Editing a nanobody against alkylmercury lyase

The starting design is a 126-residue nanobody that sits across a helix and a neighbouring strand of its target, alkylmercury lyase from Actinomycetes. Every structure and every effect on binding described here is computed rather than measured.

Target sequence: MRITVLTVPDCPNAAVARDRVRAALAGRTAEVETVEVRDAAEAARWGMTGSPTVLLDGTDPFTRAGAEPSVSCRIYRHADGSADGAPSTDELRRVLGTG

Starting design: QVQLVESGGGLVQAGGSLRLSCAASGRTLSNLYFGWYRQAPGKQRELVAAIYVAGSTAYGDFVKGRFTISRGNAKNTVYLQMNSLSVEDTAVYYCAAGDDRKLKFTVNGEKAYDYWGQGTQVTVSS

Backbone model:
């Protein structure tokens, strides 16, 4: 399984996304690649629909209908009603486990 | 370029508590994430706890809420508070650190960490 974390340069949520990916995978073997996406053309090429975007084998498991490539900040809404700028550790564990 | 020194290990009775410390020295400590690993005789080294750059934490399944990892205000010391210890917790405990700026990284125990301490022995007696 290949995990790709797409962010714009200086994304304030990039470290949060990396943190949660590491936490979701602690004790498991996985390779993770971080890619900086600098403009809309790169966002379209990589499939970034807002920063950060997490890809599992090239596919965004958190995609939303109608989402467009974007270099803007992305908001993730969680099952407990909270929201912030990255998928939750629990959401990441769920998609990595169902894979 | 980063050095890690563990302290706080020793002999403790079952049910007791210990607090391990890891002092980090060197350059660029703010970009480091930290882990505590342990290895008992005849067993593989296993994750006990990790604390990442933005504050997320992870724990090995065997911890079951008994241990807490934390990072000091100066960010150069990492602690492991261990409560409700049992004989199964007897092991050498290692502090480890990795650099969060790598573009490609492995999320696999030992390979995820570039720097390791020498270890501190924890022995839990019945």
């Amino acid at each position: 399984m290949r995990i790709t974390v797409l962010t714009v340069p200086d994304c304030p949520n990039a470290a949060v996304a990396r943190d949660r990916v590491r936490a979701a995978l602690a004790g498991r073997t996985a390779e993770v690649e971080t890619v900086e996406v600098r403009d809309a053309a790169e966002a379209a090429r990589w499939g970034m629909t807002g920063s950060p975007t997490v890809l599992l084998d090239g596919t965004d498991p958190f995609t939303r209908a109608g989402a467009e490539p974007s270099v803007s900040c992305r908001i993730y809404r969680h099952a407990d009603g909270s929201a912030d700028g990255a998928p939750s550790t629990d959401e990441l564990r769920r998609v990595l486990g169902t894979g | 370029q980063v050095q890690l020194v563990e302290s706080g290990g020793g002999l403790v009775q079952a049910g007791g508590s210990l607090r391990l410390s890891c002092a980090a020295s060197g350059r660029t400590l703010s970009n480091l994430y930290f882990g505590w690993y342990r290895q008992a005789p005849g067993k593989q080294r296993e994750l006990v706890a990790a604390i990442y750059v933005a504050g997320s934490t992870a724990y090995g399944d065997f911890v079951k809420g008994r241990f807490t990892i934390s990072r000091g205000n100066a960010k150069n010391t990492v602690y492991l508070q261990m409560n409700s210890l049992s004989v199964e917790d007897t092991a050498v405990y290692y502090c480890a650190a990795g650099d969060d700026r790598k573009l490609k990284f492995t999320v696999n125990g030992e390979k995820a960490y570039d720097y390791w301490g020498q270890g501190t022995q924890v022995t839990v007696s019945s």

Numbering runs sequentially along each chain, with no antibody scheme. On the helix, the binder's CDR2 loop wraps target Asp19 in backbone hydrogen bonds, while CDR1 and CDR3 meet at target Arg22. CDR3 also runs alongside the strand, pairing backbone to backbone with target Ala30, Val32 and Thr34. Each variant is made from the current lead and compared with it, beginning with this design.

Is the A54T, T106I variant predicted to bind the target worse? Binder Ala54 nestles against target Ala15, Val16 and Asp19, and binder Thr106 hydrogen-bonds to target Glu31.

Prediction: Yes, far worse. The binder can no longer be placed with confidence. Threonine may crowd the helix where alanine fits, but the effects of the two edits cannot be separated.

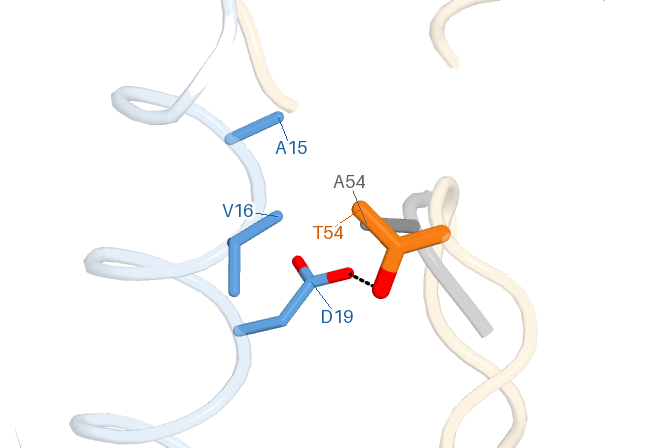
A54T beside target Ala15, Val16 and Asp19, with the old side chain gray, the new one orange and target residues blue. In every panel, a dashed line is a polar contact in that particular model; the text counts only contacts that most of the models share.

Would Y33D strengthen the binder's modelled grip? Binder Tyr33, in CDR1, lies against target Arg22 and hydrogen-bonds to it.

Prediction: No, it weakens the grip greatly. No reliable binding arrangement emerges. Although aspartate complements arginine's charge, it is probably too short to replace the ring's contact.

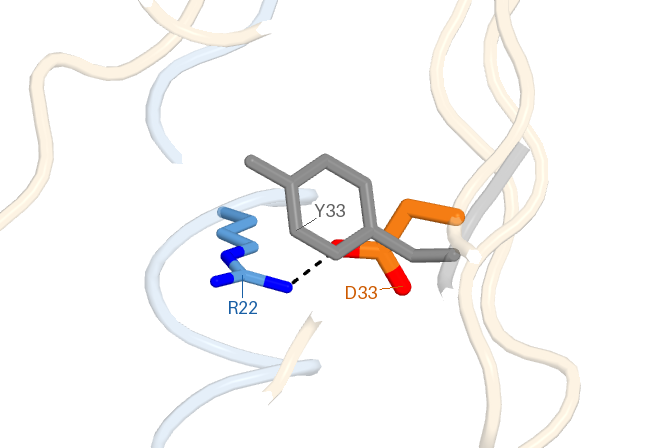
Y33D beside target Arg22.

Would you keep the L103Q, K104Y variant or drop it? In CDR3, binder Leu103 pairs its backbone with target Thr34, and binder Lys104 rests on target Glu33.

Prediction: Keep it; computed binding improves, making this the current lead. Binder Gln103 retains the pairing and adds backbone hydrogen bonding to target Thr34, which binder Phe105 now touches too. Binder Tyr104 lies on target Glu33 and hydrogen-bonds to it. The loop seems better seated along the strand, though either edit could be responsible.

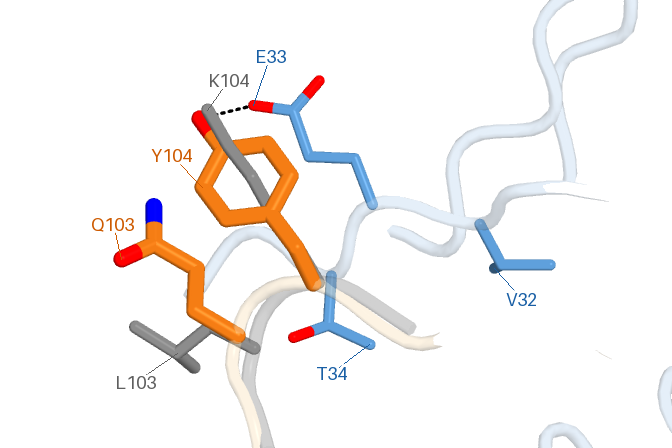
L103Q and K104Y along target Val32, Glu33 and Thr34.

Is the Y52F variant expected to bind worse? Binder Tyr52, in CDR2, covers target Asp19, Arg22 and Ala23 on the helix.

Prediction: Yes, worse. Phenylalanine covers the same residues, but binder Phe105 loses target Thr34 and binder Thr106 loses target Glu31. The missing hydroxyl may help set the angle of the whole binder.

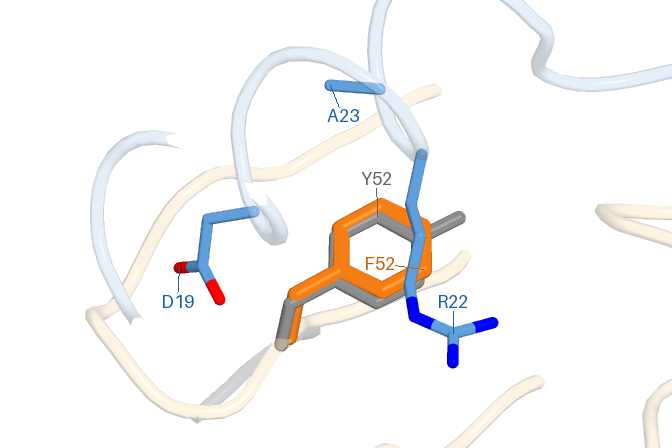
Y52F against target Asp19, Arg22 and Ala23.

Would T106S tighten the predicted hold on the target? Binder Thr106 leans on target Glu31 in the strand and hydrogen-bonds to it.

Prediction: No, it loosens the hold. Serine only grazes target Ala30, and binder Asn108 shifts from target Ala26 toward Thr29. Serine keeps the hydroxyl but lacks threonine's branch next to the backbone, which probably helps this stretch stay extended.

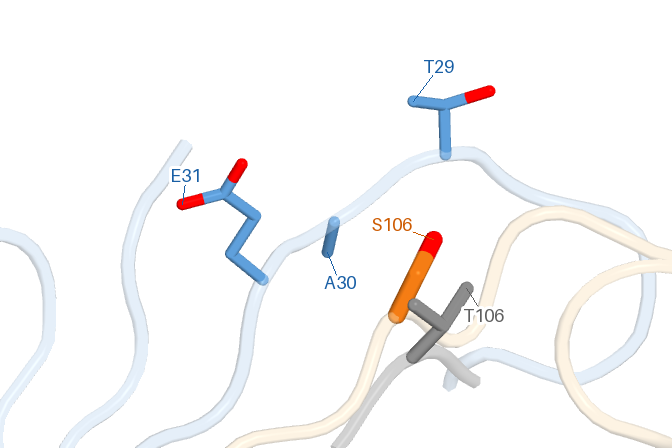
T106S near target Thr29, Ala30 and Glu31.

Would you keep or drop the T106Y, N108W variant? Binder Thr106 contacts target Glu31, while binder Asn108, in the current lead, touches target Ala26 and hydrogen-bonds to the backbone of target Leu25.

Prediction: Drop it; modelled binding suffers badly. The tyrosine rests on target Ala30 and the tryptophan on target Gly27 and Arg28, while binder Val107 loses its backbone pairing with target Ala30. One or both large rings may pry the loop off the strand.

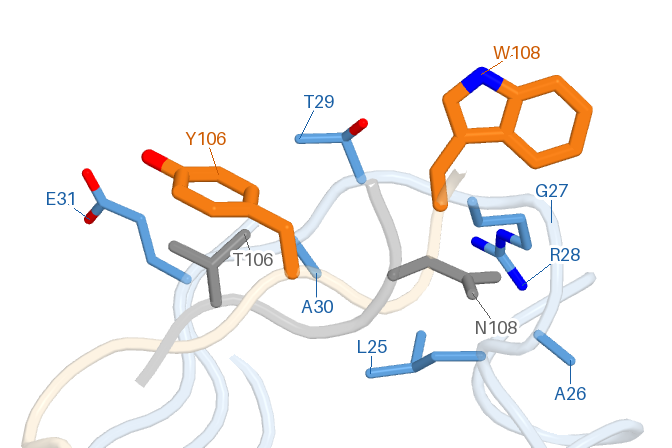
T106Y and N108W along target Leu25 through Glu31.

Is the V107E variant predicted to bind worse? Binder Val107, in CDR3, sits against target Arg22 and Leu25 and pairs its backbone with target Ala30.

Prediction: Yes, worse. Glutamate keeps the pairing and the contact with target Leu25 but no longer touches Arg22, and hydrogen bonds along the strand rearrange. A charged group is probably a poor match for this partly nonpolar spot.

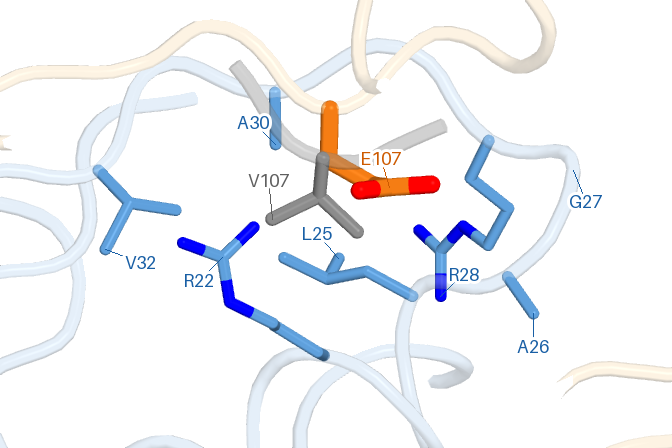
V107E among target Arg22, Leu25, Ala30 and Val32.

Would A54M with D100Y strengthen the computed grip? Binder Ala54 fits against target Ala15, Val16 and Asp19, and binder Asp100, in CDR3, forms salt bridges with target Arg18 and Arg22.

Prediction: No, the grip weakens sharply. The binder's position becomes uncertain. Methionine adds bulk close to the helix and tyrosine removes the charge facing the arginines, so either could account for the loss.

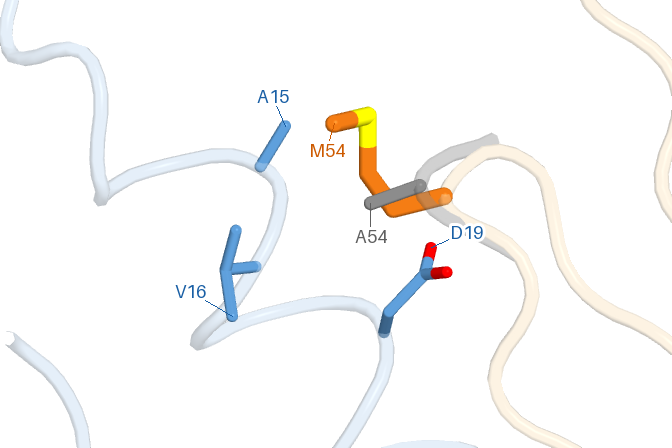
A54M beside target Ala15, Val16 and Asp19.

Is the D99R, D100L variant one to keep or to drop? Binder Asp99 only brushes target Arg22, whereas binder Asp100 pairs its charge with target Arg18 and Arg22.

Prediction: Drop it; expected binding falls steeply. There is no dependable picture of the complex. Together the edits turn an acidic patch positive, which plausibly repels the target's arginines.

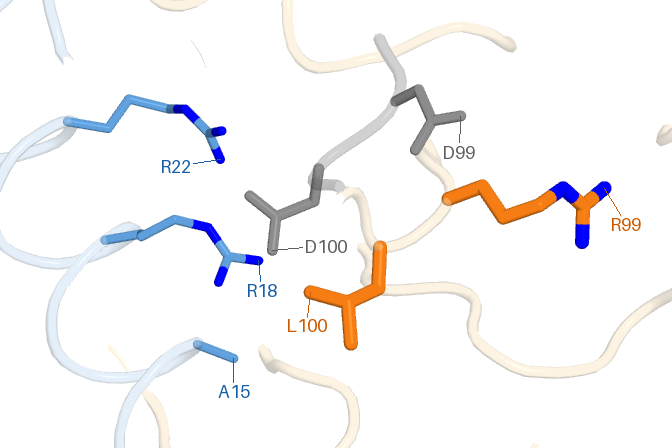
D99R and D100L near target Ala15, Arg18 and Arg22.

Is the Y33F variant expected to bind the target worse? Binder Tyr33 offers target Arg22 both a ring to lie on and a hydrogen bond.

Prediction: Yes, worse. The ring contact survives, but the hydrogen bond goes, as do the binder's hydrogen bonds to target Glu31 and Glu33. Taken with Y33D, this suggests that the position uses both ring and hydroxyl.

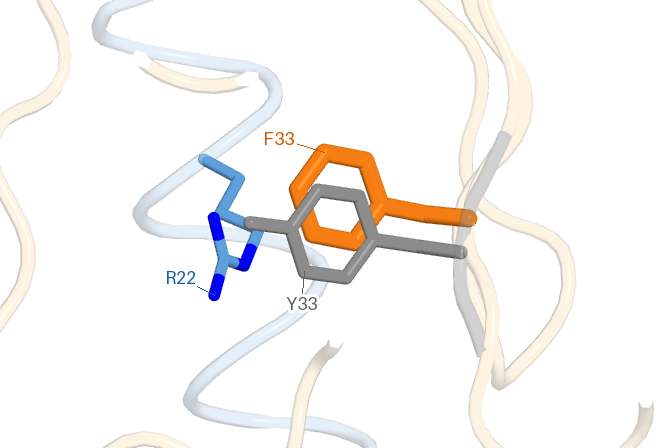
Y33F beside target Arg22.

Would N108G strengthen the binder's predicted grip? Binder Asn108 meets the end of the target helix, hydrogen-bonding to the backbone of target Leu25 and touching Ala26.

Prediction: Yes, it strengthens binding, and the edit joins the current lead. Glycine only skims target Leu25, Arg28 and Thr29, but binder Val107 gains contact with target Ala30 and Val32. A flexible residue with no side chain may let its neighbour settle closer.

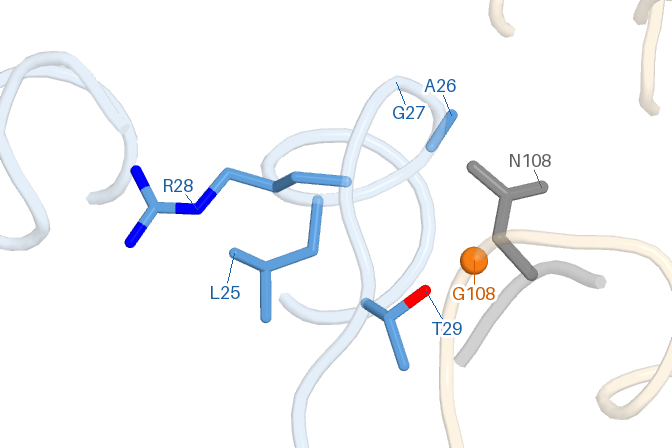
N108G beside target Leu25 through Thr29.

Would you keep the V107T variant or drop it? Binder Val107 now lies among target Arg22, Leu25, Ala30 and Val32, between helix and strand.

Prediction: Keep it; modelled binding improves, and this becomes the current lead. Threonine retains the contact with target Leu25 and the strand pairing, and hydrogen-bonds to the backbone of target Arg28 and Ala30. It has nearly valine's shape, and satisfying those backbone groups apparently outweighs the packing it gives up.

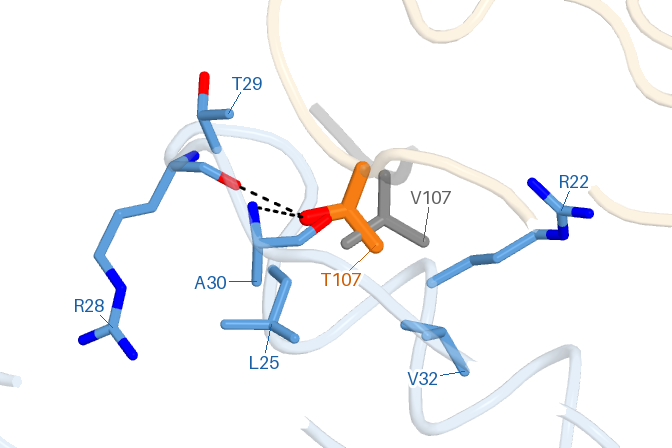
V107T among target Leu25, Arg28, Ala30 and Val32.

Is the D100E variant predicted to bind worse? Binder Asp100 forms salt bridges with target Arg18 and Arg22 on the helix.

Prediction: Yes, worse. Glutamate makes backbone hydrogen bonds with the arginines but keeps a salt bridge only to target Arg18, and it comes near the like charge of target Asp19. Binder Tyr33 and Ser56 lose hydrogen bonds to the helix. The extra length seems to misplace the charge.

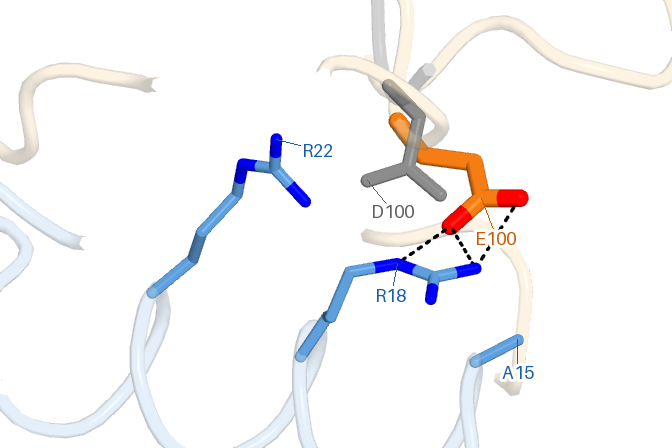
D100E near target Ala15, Arg18 and Arg22.

Would T107L firm up the modelled grip? Binder Thr107 touches target Leu25 and hydrogen-bonds to the backbone of target Arg28 and Ala30.

Prediction: No, the grip is much weaker. Leucine reaches target Arg22, Leu25 and Val32 and preserves the strand pairing, but its side chain cannot hydrogen-bond. The added nonpolar contact seems a poor trade in a site suited to a small residue.

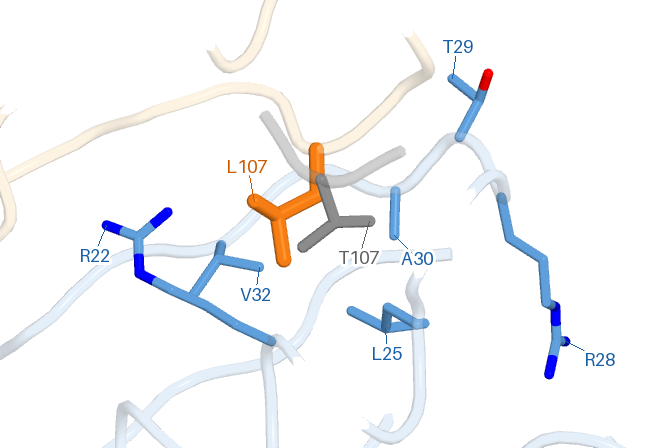
T107L among target Arg22, Leu25, Arg28, Ala30 and Val32.

Would you keep or drop the Y52F, S56F variant? In the current lead, binder Tyr52 lies on the helix and hydrogen-bonds to the backbone of target Arg22. Binder Ser56 touches target Asp19 and gives it a backbone hydrogen bond.

Prediction: Drop it; computed binding suffers severely. The binder finds no convincing place on the target. Y52F alone is already unfavorable in an earlier lead, and a ring at binder position 56 may also disrupt the turn around target Asp19.

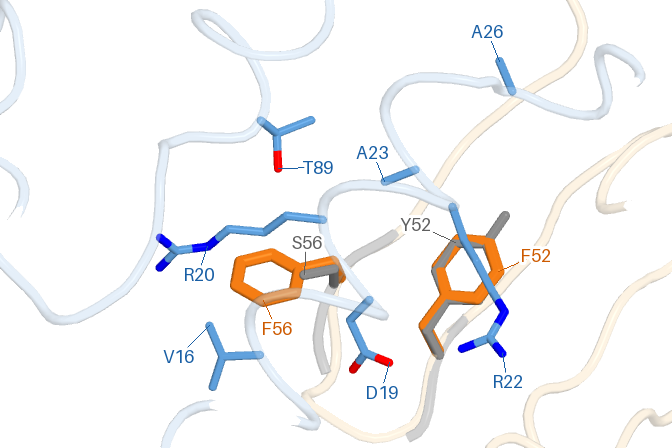
Y52F and S56F near target Asp19, Arg20, Arg22 and Ala23.

Is the K102Q, T107E variant expected to bind worse? Binder Lys102, in CDR3, scarcely reaches target Thr34, while binder Thr107 hydrogen-bonds to the backbone of target Arg28 and Ala30.

Prediction: Yes, much worse. Glutamine stays just as peripheral. Glutamate gains a salt bridge to target Arg22 but forfeits threonine's side-chain hydrogen bonds, and binder Tyr104 loses its hydrogen bond to target Glu33. Given V107E, glutamate is the likelier cause, though it is not isolated here.

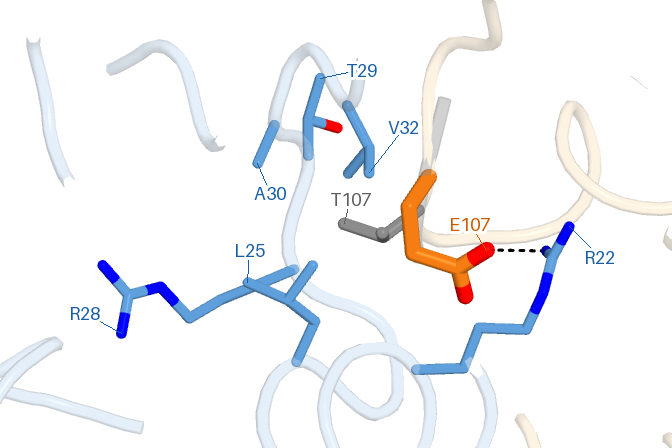
T107E among target Arg22, Leu25, Arg28 and Ala30.

Would F105L strengthen the predicted hold? Binder Phe105, in CDR3, spans target Arg22 on the helix and Val32 on the strand, pairing its backbone with the latter.

Prediction: No, it weakens the hold greatly. Leucine keeps the pairing and still touches target Arg22, but no longer packs against Val32. Binder Thr107 also loses its side-chain hydrogen bonds. The ring probably fills the space between helix and strand and steadies the loop.

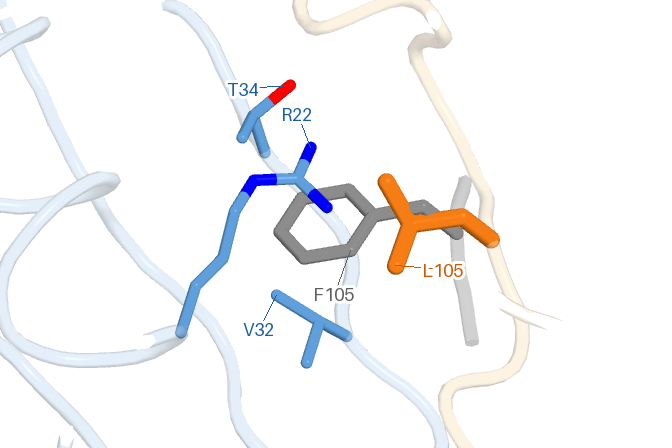
F105L beside target Arg22, Val32 and Thr34.

Is the Y52D variant one to keep or to drop? Binder Tyr52 spreads over target Asp19, Arg22 and Ala23 and hydrogen-bonds to the helix backbone.

Prediction: Drop it; expected binding is far poorer. The complex cannot be modelled with confidence. Aspartate removes the broad ring and may put a negative charge too near target Asp19.

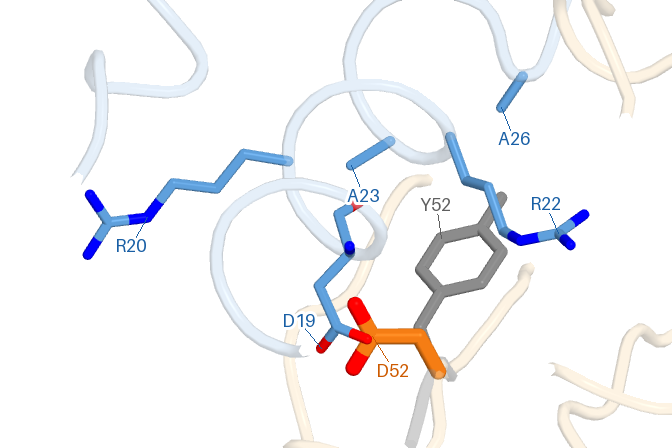
Y52D, laid onto the earlier design's pose, near target Asp19, Arg22 and Ala23.

Is the T106V variant predicted to bind the target worse? Binder Thr106 still rests on target Glu31 and hydrogen-bonds to it.

Prediction: No, about equally, and the current lead stays as it is. Valine makes only glancing contact with target Arg22, Ala30 and Glu31. Since valine is tolerated and serine is unfavorable, threonine's branched shape probably matters more than its hydrogen bond.

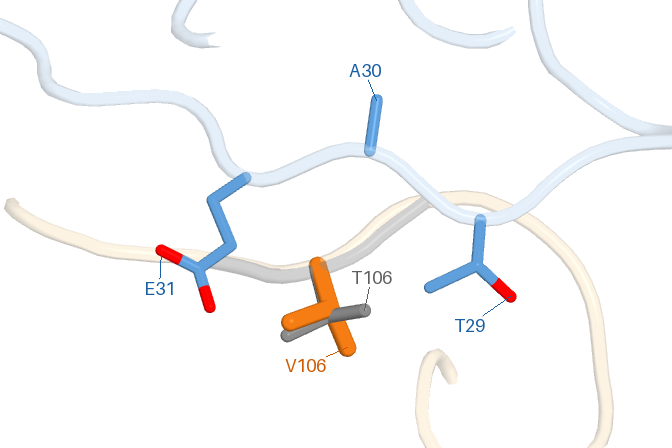
T106V near target Thr29, Ala30 and Glu31.

The best design overall carries L103Q, K104Y, V107T and N108G. It is predicted to bind far better than the starting design, and its interface is modelled with confidence.

Final design: QVQLVESGGGLVQAGGSLRLSCAASGRTLSNLYFGWYRQAPGKQRELVAAIYVAGSTAYGDFVKGRFTISRGNAKNTVYLQMNSLSVEDTAVYYCAAGDDRKQYFTTGGEKAYDYWGQGTQVTVSS

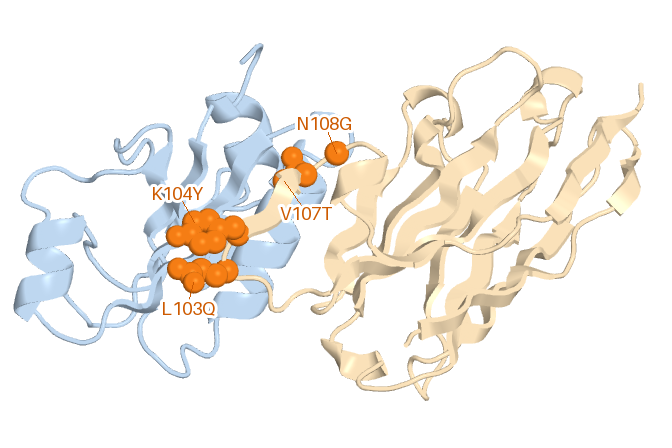
The whole final complex, with the target pale blue, the binder pale orange and the side chains that differ from the start as orange spheres.

What does this target want from a binder? On the helix, the predictions favor tyrosines at binder positions 33 and 52, each bringing a ring and a hydroxyl to target Arg22, and aspartate at binder position 100 to meet target Arg18 and Arg22. They also favor a compact CDR2 turn around target Asp19, although the case for small residues at binder positions 54 and 56 rests only on paired edits.

Along the strand, they favor an extended CDR3 that pairs with the target's backbone. In the binder, that means phenylalanine at 105 to span helix and strand, a small branched residue at 106, threonine at 107 to hydrogen-bond to the target's backbone, and glycine at 108. Glutamine at 103 and tyrosine at 104 are favored as a pair.

The predictions argue against trimming the binder's aromatic side chains at 33, 52 and 105, lengthening or removing the acid at 100, and putting long or bulky residues at 106 to 108. Even a new salt bridge or extra packing can accompany weaker predicted binding when it displaces a well-matched hydrogen bond.